# Reading the interface of a minibinder against a MerR-type protein

The starting design is a helical minibinder of 66 residues, and its target is an HTH merR-type domain-containing protein from Verrucomicrobiota.

Target sequence: MSETITISELASKFSLSRSTLLYYDRIGLLRPNKRTSTGHRRYEQEDYERLRLICALRKVGLSLQDVIMLLDEFTEPIQVRKMLQKRSMEVVHEMKLLEKQNLVLTDMISKLKHLKNSSQMVRNIWLMFRFADCEACSVKTEEATKIK

Starting design: VPRHRRRSGRALRRLARRLIPMLFRDFAEGARRAPDASRAEIRRGYDQLANSDLVQALAEIARRPD

This is the structural model for those sequences.
Amino acid sequence: MSETITISELASKFSLSRSTLLYYDRIGLLRPNKRTSTGHRRYEQEDYERLRLICALRKVGLSLQDVIMLLDEFTEPIQVRKMLQKRSMEVVHEMKLLEKQNLVLTDMISKLKHLKNSSQMVRNIWLMFRFADCEACSVKTEEATKIK
Amino acid sequence: VPRHRRRSGRALRRLARRLIPMLFRDFAEGARRAPDASRAEIRRGYDQLANSDLVQALAEIARRPD
């Protein structure tokens, strides 16, 4: 005899909202196999397993429409494989774009660090000239040194 | 109508049983085309696929008796 759980219990198991499961029922993606005599939804182990698969597919970035098509009765295993391969290629492309962005950011940060050091070097030289021109100013302070 | 868009439990088990071998065959073919990959790297990739959420979800479905 299959044990059943409520919509709230199932949603909690997957960290989903009750509203999400109501929507999945409405669009036919995940419909409970049973209802109580008062009309309350009851989910069985098969429903849990189906939801686990739905969540796994969504986690790899398939759209809800892709998941619906993938789980459609008339979609062949080869078509499912092709959808997963397409998503994998999209992810690889996105990774390459993100890698290029990171290289640009790393280069910009390095150049800003070098520019900051160059500005500090110029400031240090300027402070040396200031102290050389001021014969009455015989004491260098750590503040003047740090400004450089 | 809507019932024709959702796989039955039996049909879902058949999908899972067919799809899992396809995924591992694709991994194995990819490994053969990667001459620089060490045996250890290939083994880690195989374990990662086997332990992935997707393969585990499919495997749970595939293990149900008809």

The binder's N-terminal loop runs along target L71, D72 and E73, anchored by backbone hydrogen bonds. Its first helix lies across target R50, P77, V80 and R81, while its third covers target E49, R52, L53 and L57. Salt bridges join binder D26, D53, E60 and R64 to target R81, K59, R52 and E49, respectively.

All structures and binding effects here are computed estimates that only experiments could confirm. Each round makes two substitutions in the binder and is compared with the working design, the best one so far.

## Round 1: L15F and A57L

Together, L15F and A57L are predicted to be strongly deleterious. Binder L15 rests on target P77, and binder A57 on target R52 and L53. With both enlarged, the binder has no reliable placement. Crowding is plausible at either site, and the starting design stays.

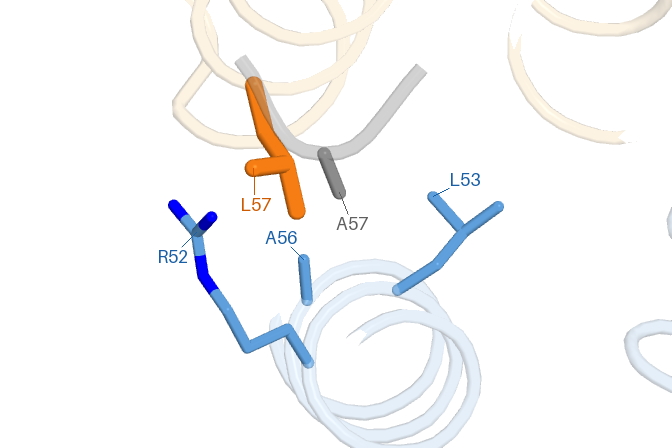
A57L beside target R52, L53 and A56, with the old side chain gray, the new one orange and target residues blue. These views use one predicted model apiece and draw its polar contacts as dashes; the text counts only contacts that most of the models share.

## Round 2: L19H and I61L

The prediction for L19H with I61L is also strongly deleterious, and no convincing complex forms. Histidine brings a polar ring where L19 meets target V80 and R81. Leucine keeps the greasy character of I61 but changes its shape against target E49 and L53. Either could spoil the fit.

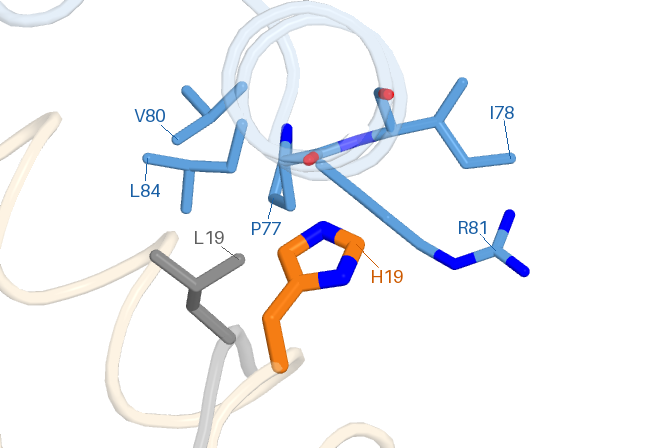
L19H, with the variant laid onto the earlier design's pose, near target P77, V80, R81 and L84.

## Round 3: A57E and L58V

A57E plus L58V is predicted to be strongly deleterious, leaving the binder's position uncertain. Both original residues touch target L53. Glutamate puts bulk and charge beside that leucine, while the shorter valine may fail to reach it.

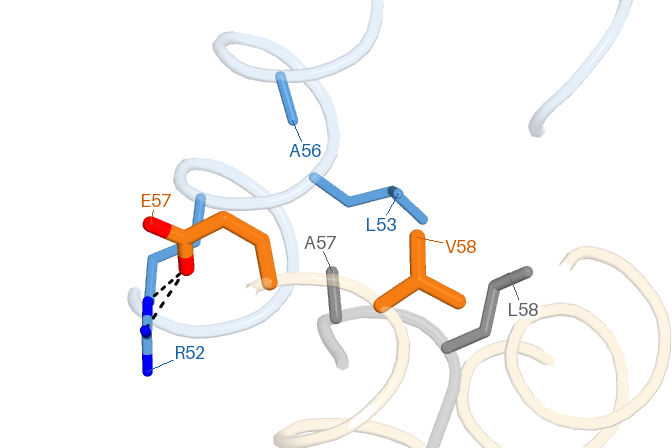
A57E and L58V with target R52, L53 and A56.

## Round 4: R7M and E60M

R7M and E60M are predicted to be beneficial, and both enter the working design. In the binder's loop, M7 keeps the backbone hydrogen bonds to target R50 and L71, though it gives up arginine's bonds to the target backbone at D72 and T75.

In the third helix, E60 had paired with target R52 and hydrogen-bonded to Q45, but also sat near the like charge of E49. M60 instead lies against target Y48, E49 and R52. Trading repulsion for nonpolar contact may explain the gain, although the two substitutions cannot be credited separately.

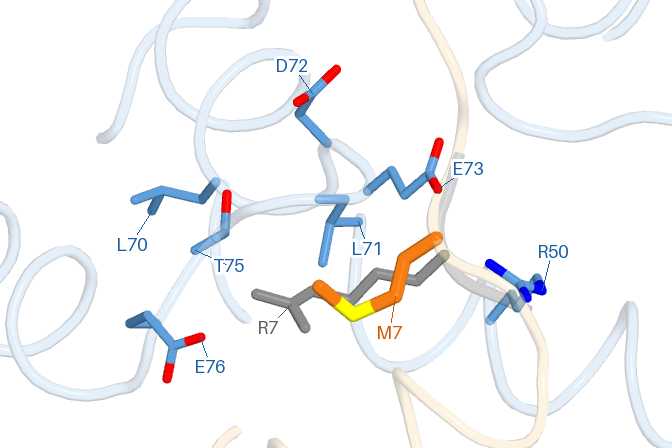
R7M among target R50, L71, D72, E73 and T75.

## Round 5: L12F and D26L

For L12F with D26L, the predicted effect is strongly deleterious. F12 reaches beyond target R50 to L53 and L71. L26 touches target R81, L84 and Q85 but cannot keep aspartate's salt bridge to R81. The binder shifts, and its R5 loses hold of target E73. Touching more of the target at these positions apparently does not repay those losses.

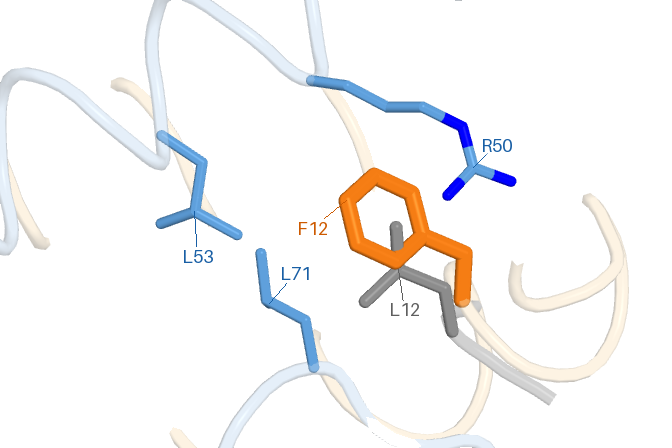
L12F beside target R50, L53 and L71.

## Round 6: A11S and L23F

A11S and L23F are predicted to be beneficial, and both are carried forward. A11 had no steady partner, whereas the S11 hydroxyl hydrogen-bonds to target E73. Binder S8 now bonds to E73 as well, although binder R5 loses its salt bridge there.

Further along the first helix, L23 only grazed target L84, and the larger F23 settles against it. Each substitution adds chemistry suited to its partner, so either or both could account for the improvement.

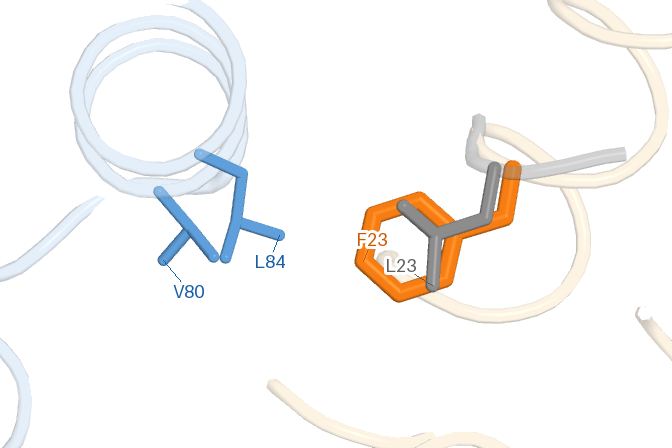
L23F with target V80 and L84.

## Round 7: R3K and L15T

This pair, R3K and L15T, is predicted to be deleterious. Lysine, like the arginine before it, merely brushes target D72. The clearer change is at position 15, where leucine covered target E76 and P77 and threonine only skims T75. Lost nonpolar contact is the likelier cause.

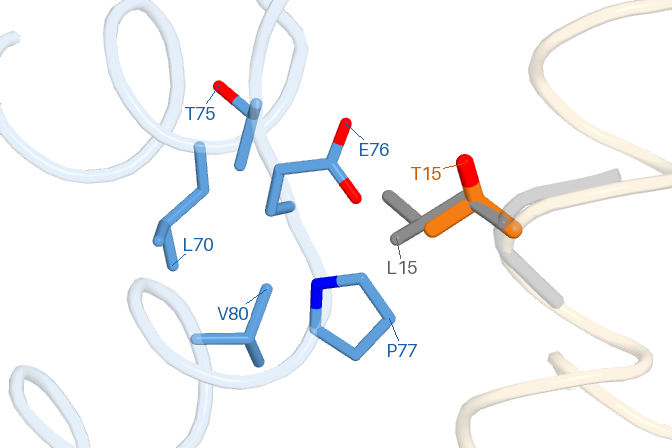
L15T near target T75, E76 and P77.

## Round 8: A57M and R64L

A strongly deleterious effect is predicted for A57M with R64L, and the binder finds no dependable position. Methionine is flexible but still needs much more room than alanine against target R52 and L53. Leucine also removes the charge that pairs binder R64 with target E49.

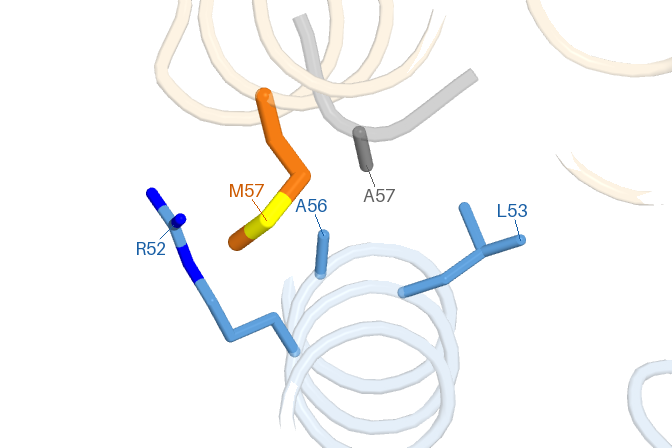
A57M against target R52, L53 and A56.

## Round 9: H4M and A57Q

H4M with A57Q is predicted to be strongly deleterious. H4 lay on target I68 and D72, whereas M4 makes only glancing contact with target R31. Q57 still touches target R52 and L53, but its neighbours loosen: binder L54 leaves target A56, and binder M60 leaves target Y48. The longer side chain may be propping the helix away.

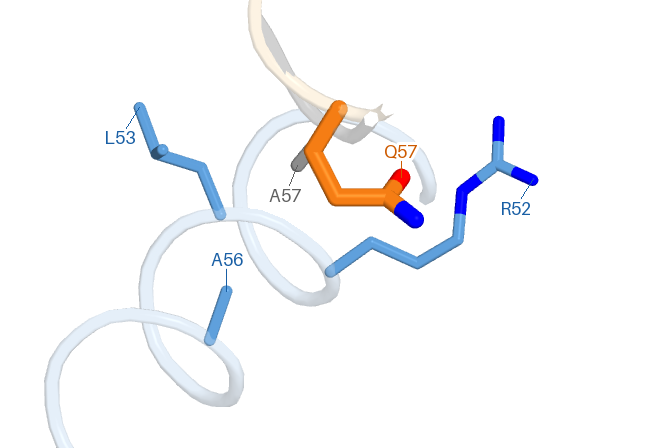
A57Q alongside target R52, L53 and A56.

## Round 10: Q56E and A57W

Combining Q56E and A57W is predicted to be strongly deleterious, with no trustworthy binding arrangement. Q56 hardly reached target R52, and a glutamate could in principle pair with that arginine. Tryptophan, however, is the bulkiest possible replacement for A57, so a clash with target R52 and L53 is the more natural suspect.

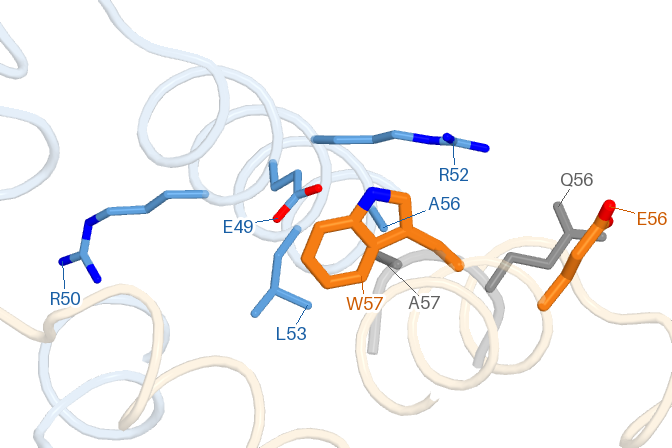
Q56E and A57W near target E49, R52, L53 and A56.

## Round 11: L19F and M60V

The substitutions L19F and M60V are predicted to be strongly deleterious. F19 keeps target V80 but loses P77, and binder L15 comes off P77 too, suggesting that the ring disturbs the first helix's seating. V60 touches only target E49, apparently too short to reach Y48 and R52 as methionine does.

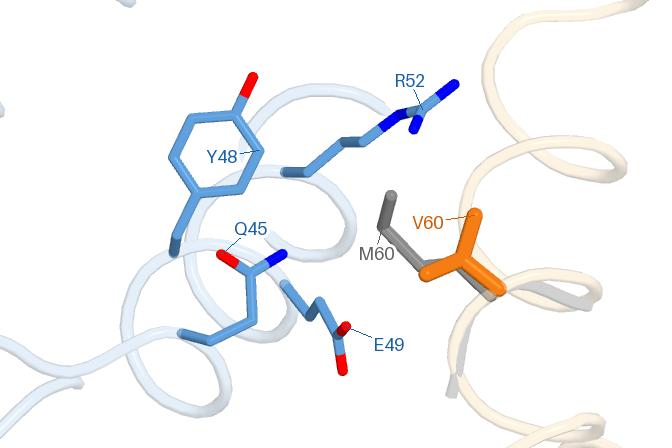
M60V with target Q45, Y48, E49 and R52.

## Round 12: L12Y and I61R

With L12Y and I61R, the prediction is strongly deleterious, and the complex is too uncertain to interpret. Tyrosine adds bulk where L12 meets target R50. Arginine might pair with target E49, but it would also place a long, charged side chain where I61 covers the hydrophobic target L53.

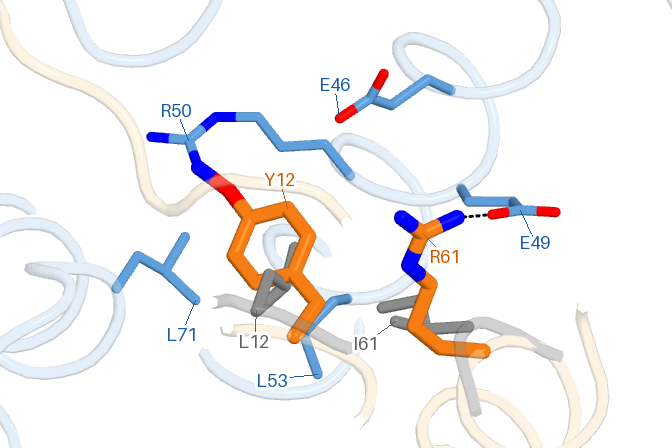
L12Y and I61R among target E49, R50, L53 and L71.

## Round 13: D26E and D53Y

D26E and D53Y are jointly predicted to be strongly deleterious. E26 preserves the salt bridge to target R81. Y53 leans on target K59 without the charge pairing that aspartate supplied, and binder L54 loses target A56. This points toward position 53, though the longer glutamate may contribute.

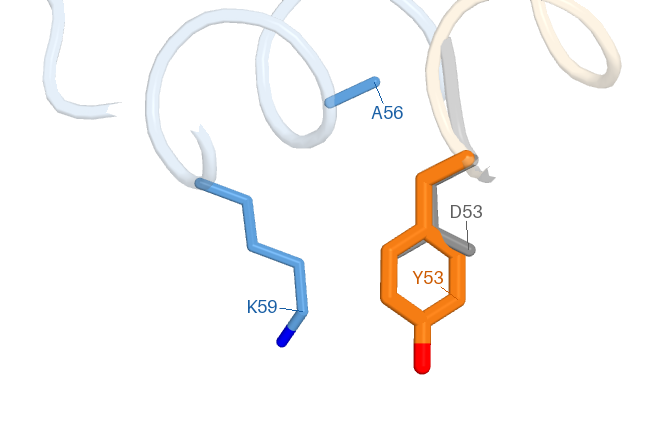
D53Y beside target A56 and K59.

## Round 14: M7L and R64H

The predicted effect of M7L with R64H is deleterious. L7 touches the same target residues as methionine but loses the backbone hydrogen bond to target L71. H64 replaces the salt bridge to target E49 with a hydrogen bond and no longer reaches target E46. Both ends of the binder thus seem less securely held.

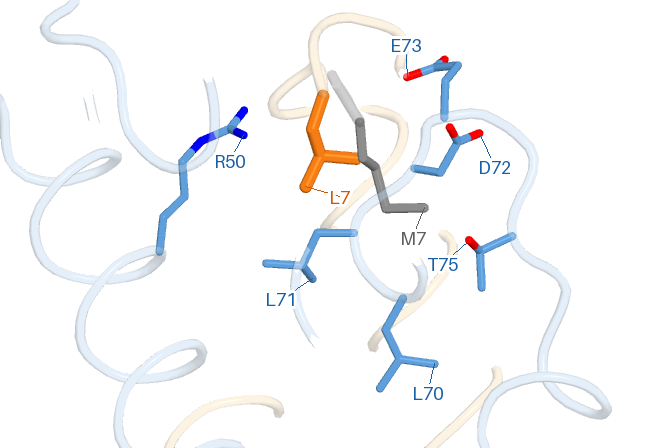
M7L near target R50, L71, D72 and E73.

## Round 15: M7R and D53P

M7R, which restores the starting residue, is predicted to be deleterious alongside D53P. R7 hydrogen-bonds to the target backbone at D72, E73 and T75, while binder S8 loses its bonds to E73. P53 gives up the salt bridge to target K59 and, lacking a backbone NH, may disturb the third helix. The pairing leaves open whether arginine itself is a liability.

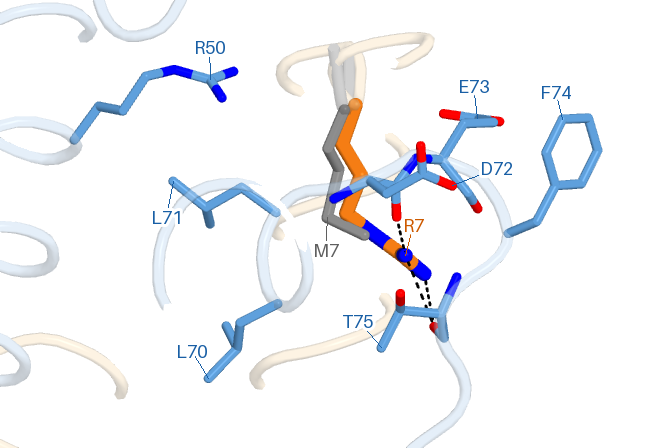
M7R with target R50, L71, D72, E73 and T75.

## Round 16: L19V and L54V

L19V and L54V are predicted to be neutral, so the working design is kept. V19 still meets target P77 and V80, and V54 still meets target A56 and L57. Smaller aliphatic side chains seem sufficient at both sites. The side-chain hydrogen bond from binder S8 to target E73 disappears here too, so its loss alone is a poor explanation for other rounds.

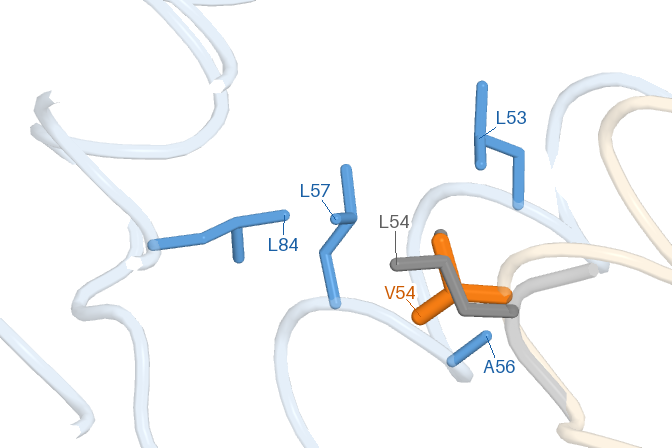
L54V among target L53, A56, L57 and L84.

## Round 17: R5Y and R64P

A deleterious effect is predicted for R5Y with R64P. Y5 retains the backbone hydrogen bond to target E73 but loses the one to D72. P64 has no steady contact in place of arginine's hold on target E46 and E49. Each substitution removes a positive charge near acidic target residues, which may explain the decline.

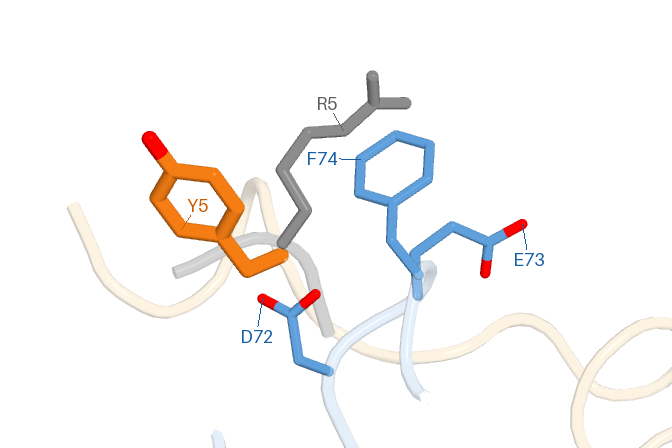
R5Y beside target D72, E73 and F74.

## Round 18: D26F and Q56Y

D26F and Q56Y are predicted to be strongly deleterious. F26 scarcely touches target R81, so the salt bridge goes with little in return. Y56 gains contact with target R52, but binder M60 loses target Y48 and E49, perhaps displaced by the new ring.

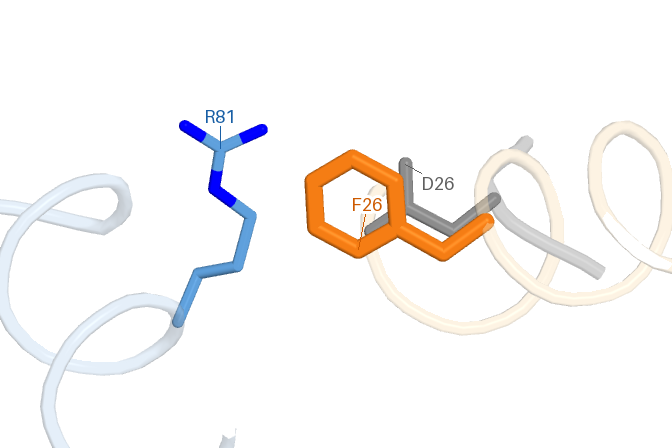
D26F next to target R81.

## The best design

The best design is the working design from round 6, carrying R7M, A11S, L23F and E60M. It is predicted to bind far better than the start, with a confidently modelled interface.

Final design: VPRHRRMSGRSLRRLARRLIPMFFRDFAEGARRAPDASRAEIRRGYDQLANSDLVQALAMIARRPD

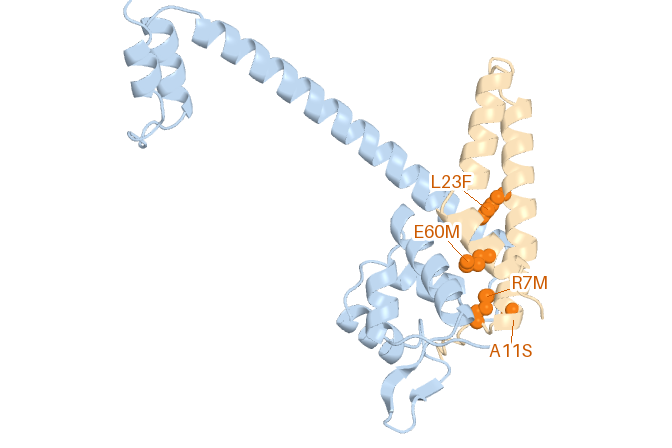
The whole final complex, with the target pale blue, the binder pale orange and side chains that differ from the start shown as orange spheres.

## What this target wants from a binder

Because substitutions came in pairs, preferences at single positions are inferences. Along target L71 to E73, the predictions favor a binder loop that keeps its backbone hydrogen bonds through positions 5 and 7, with methionine at 7 and serines at 8 and 11 facing E73.

In the binder's first helix, they favor leucine at 12 and 15 and an aliphatic residue, leucine or valine, at 19 over target P77 and V80. Every variant with a ring at one of these positions fares much worse. Phenylalanine does suit position 23, where it reaches target L84.

In the third helix, they favor alanine at 57, since every larger replacement tried comes with a large predicted loss. Around it, aliphatic residues at 54, 58 and 61 cover target L53, A56 and L57, and a long, uncharged methionine at 60 spans target Y48, E49 and R52.

Finally, the predictions favor keeping binder D26, D53 and R64 paired with target R81, K59 and E49. The changes to avoid are removing those charges, putting proline at 53 or 64, and adding bulk where the binder already sits close to the target.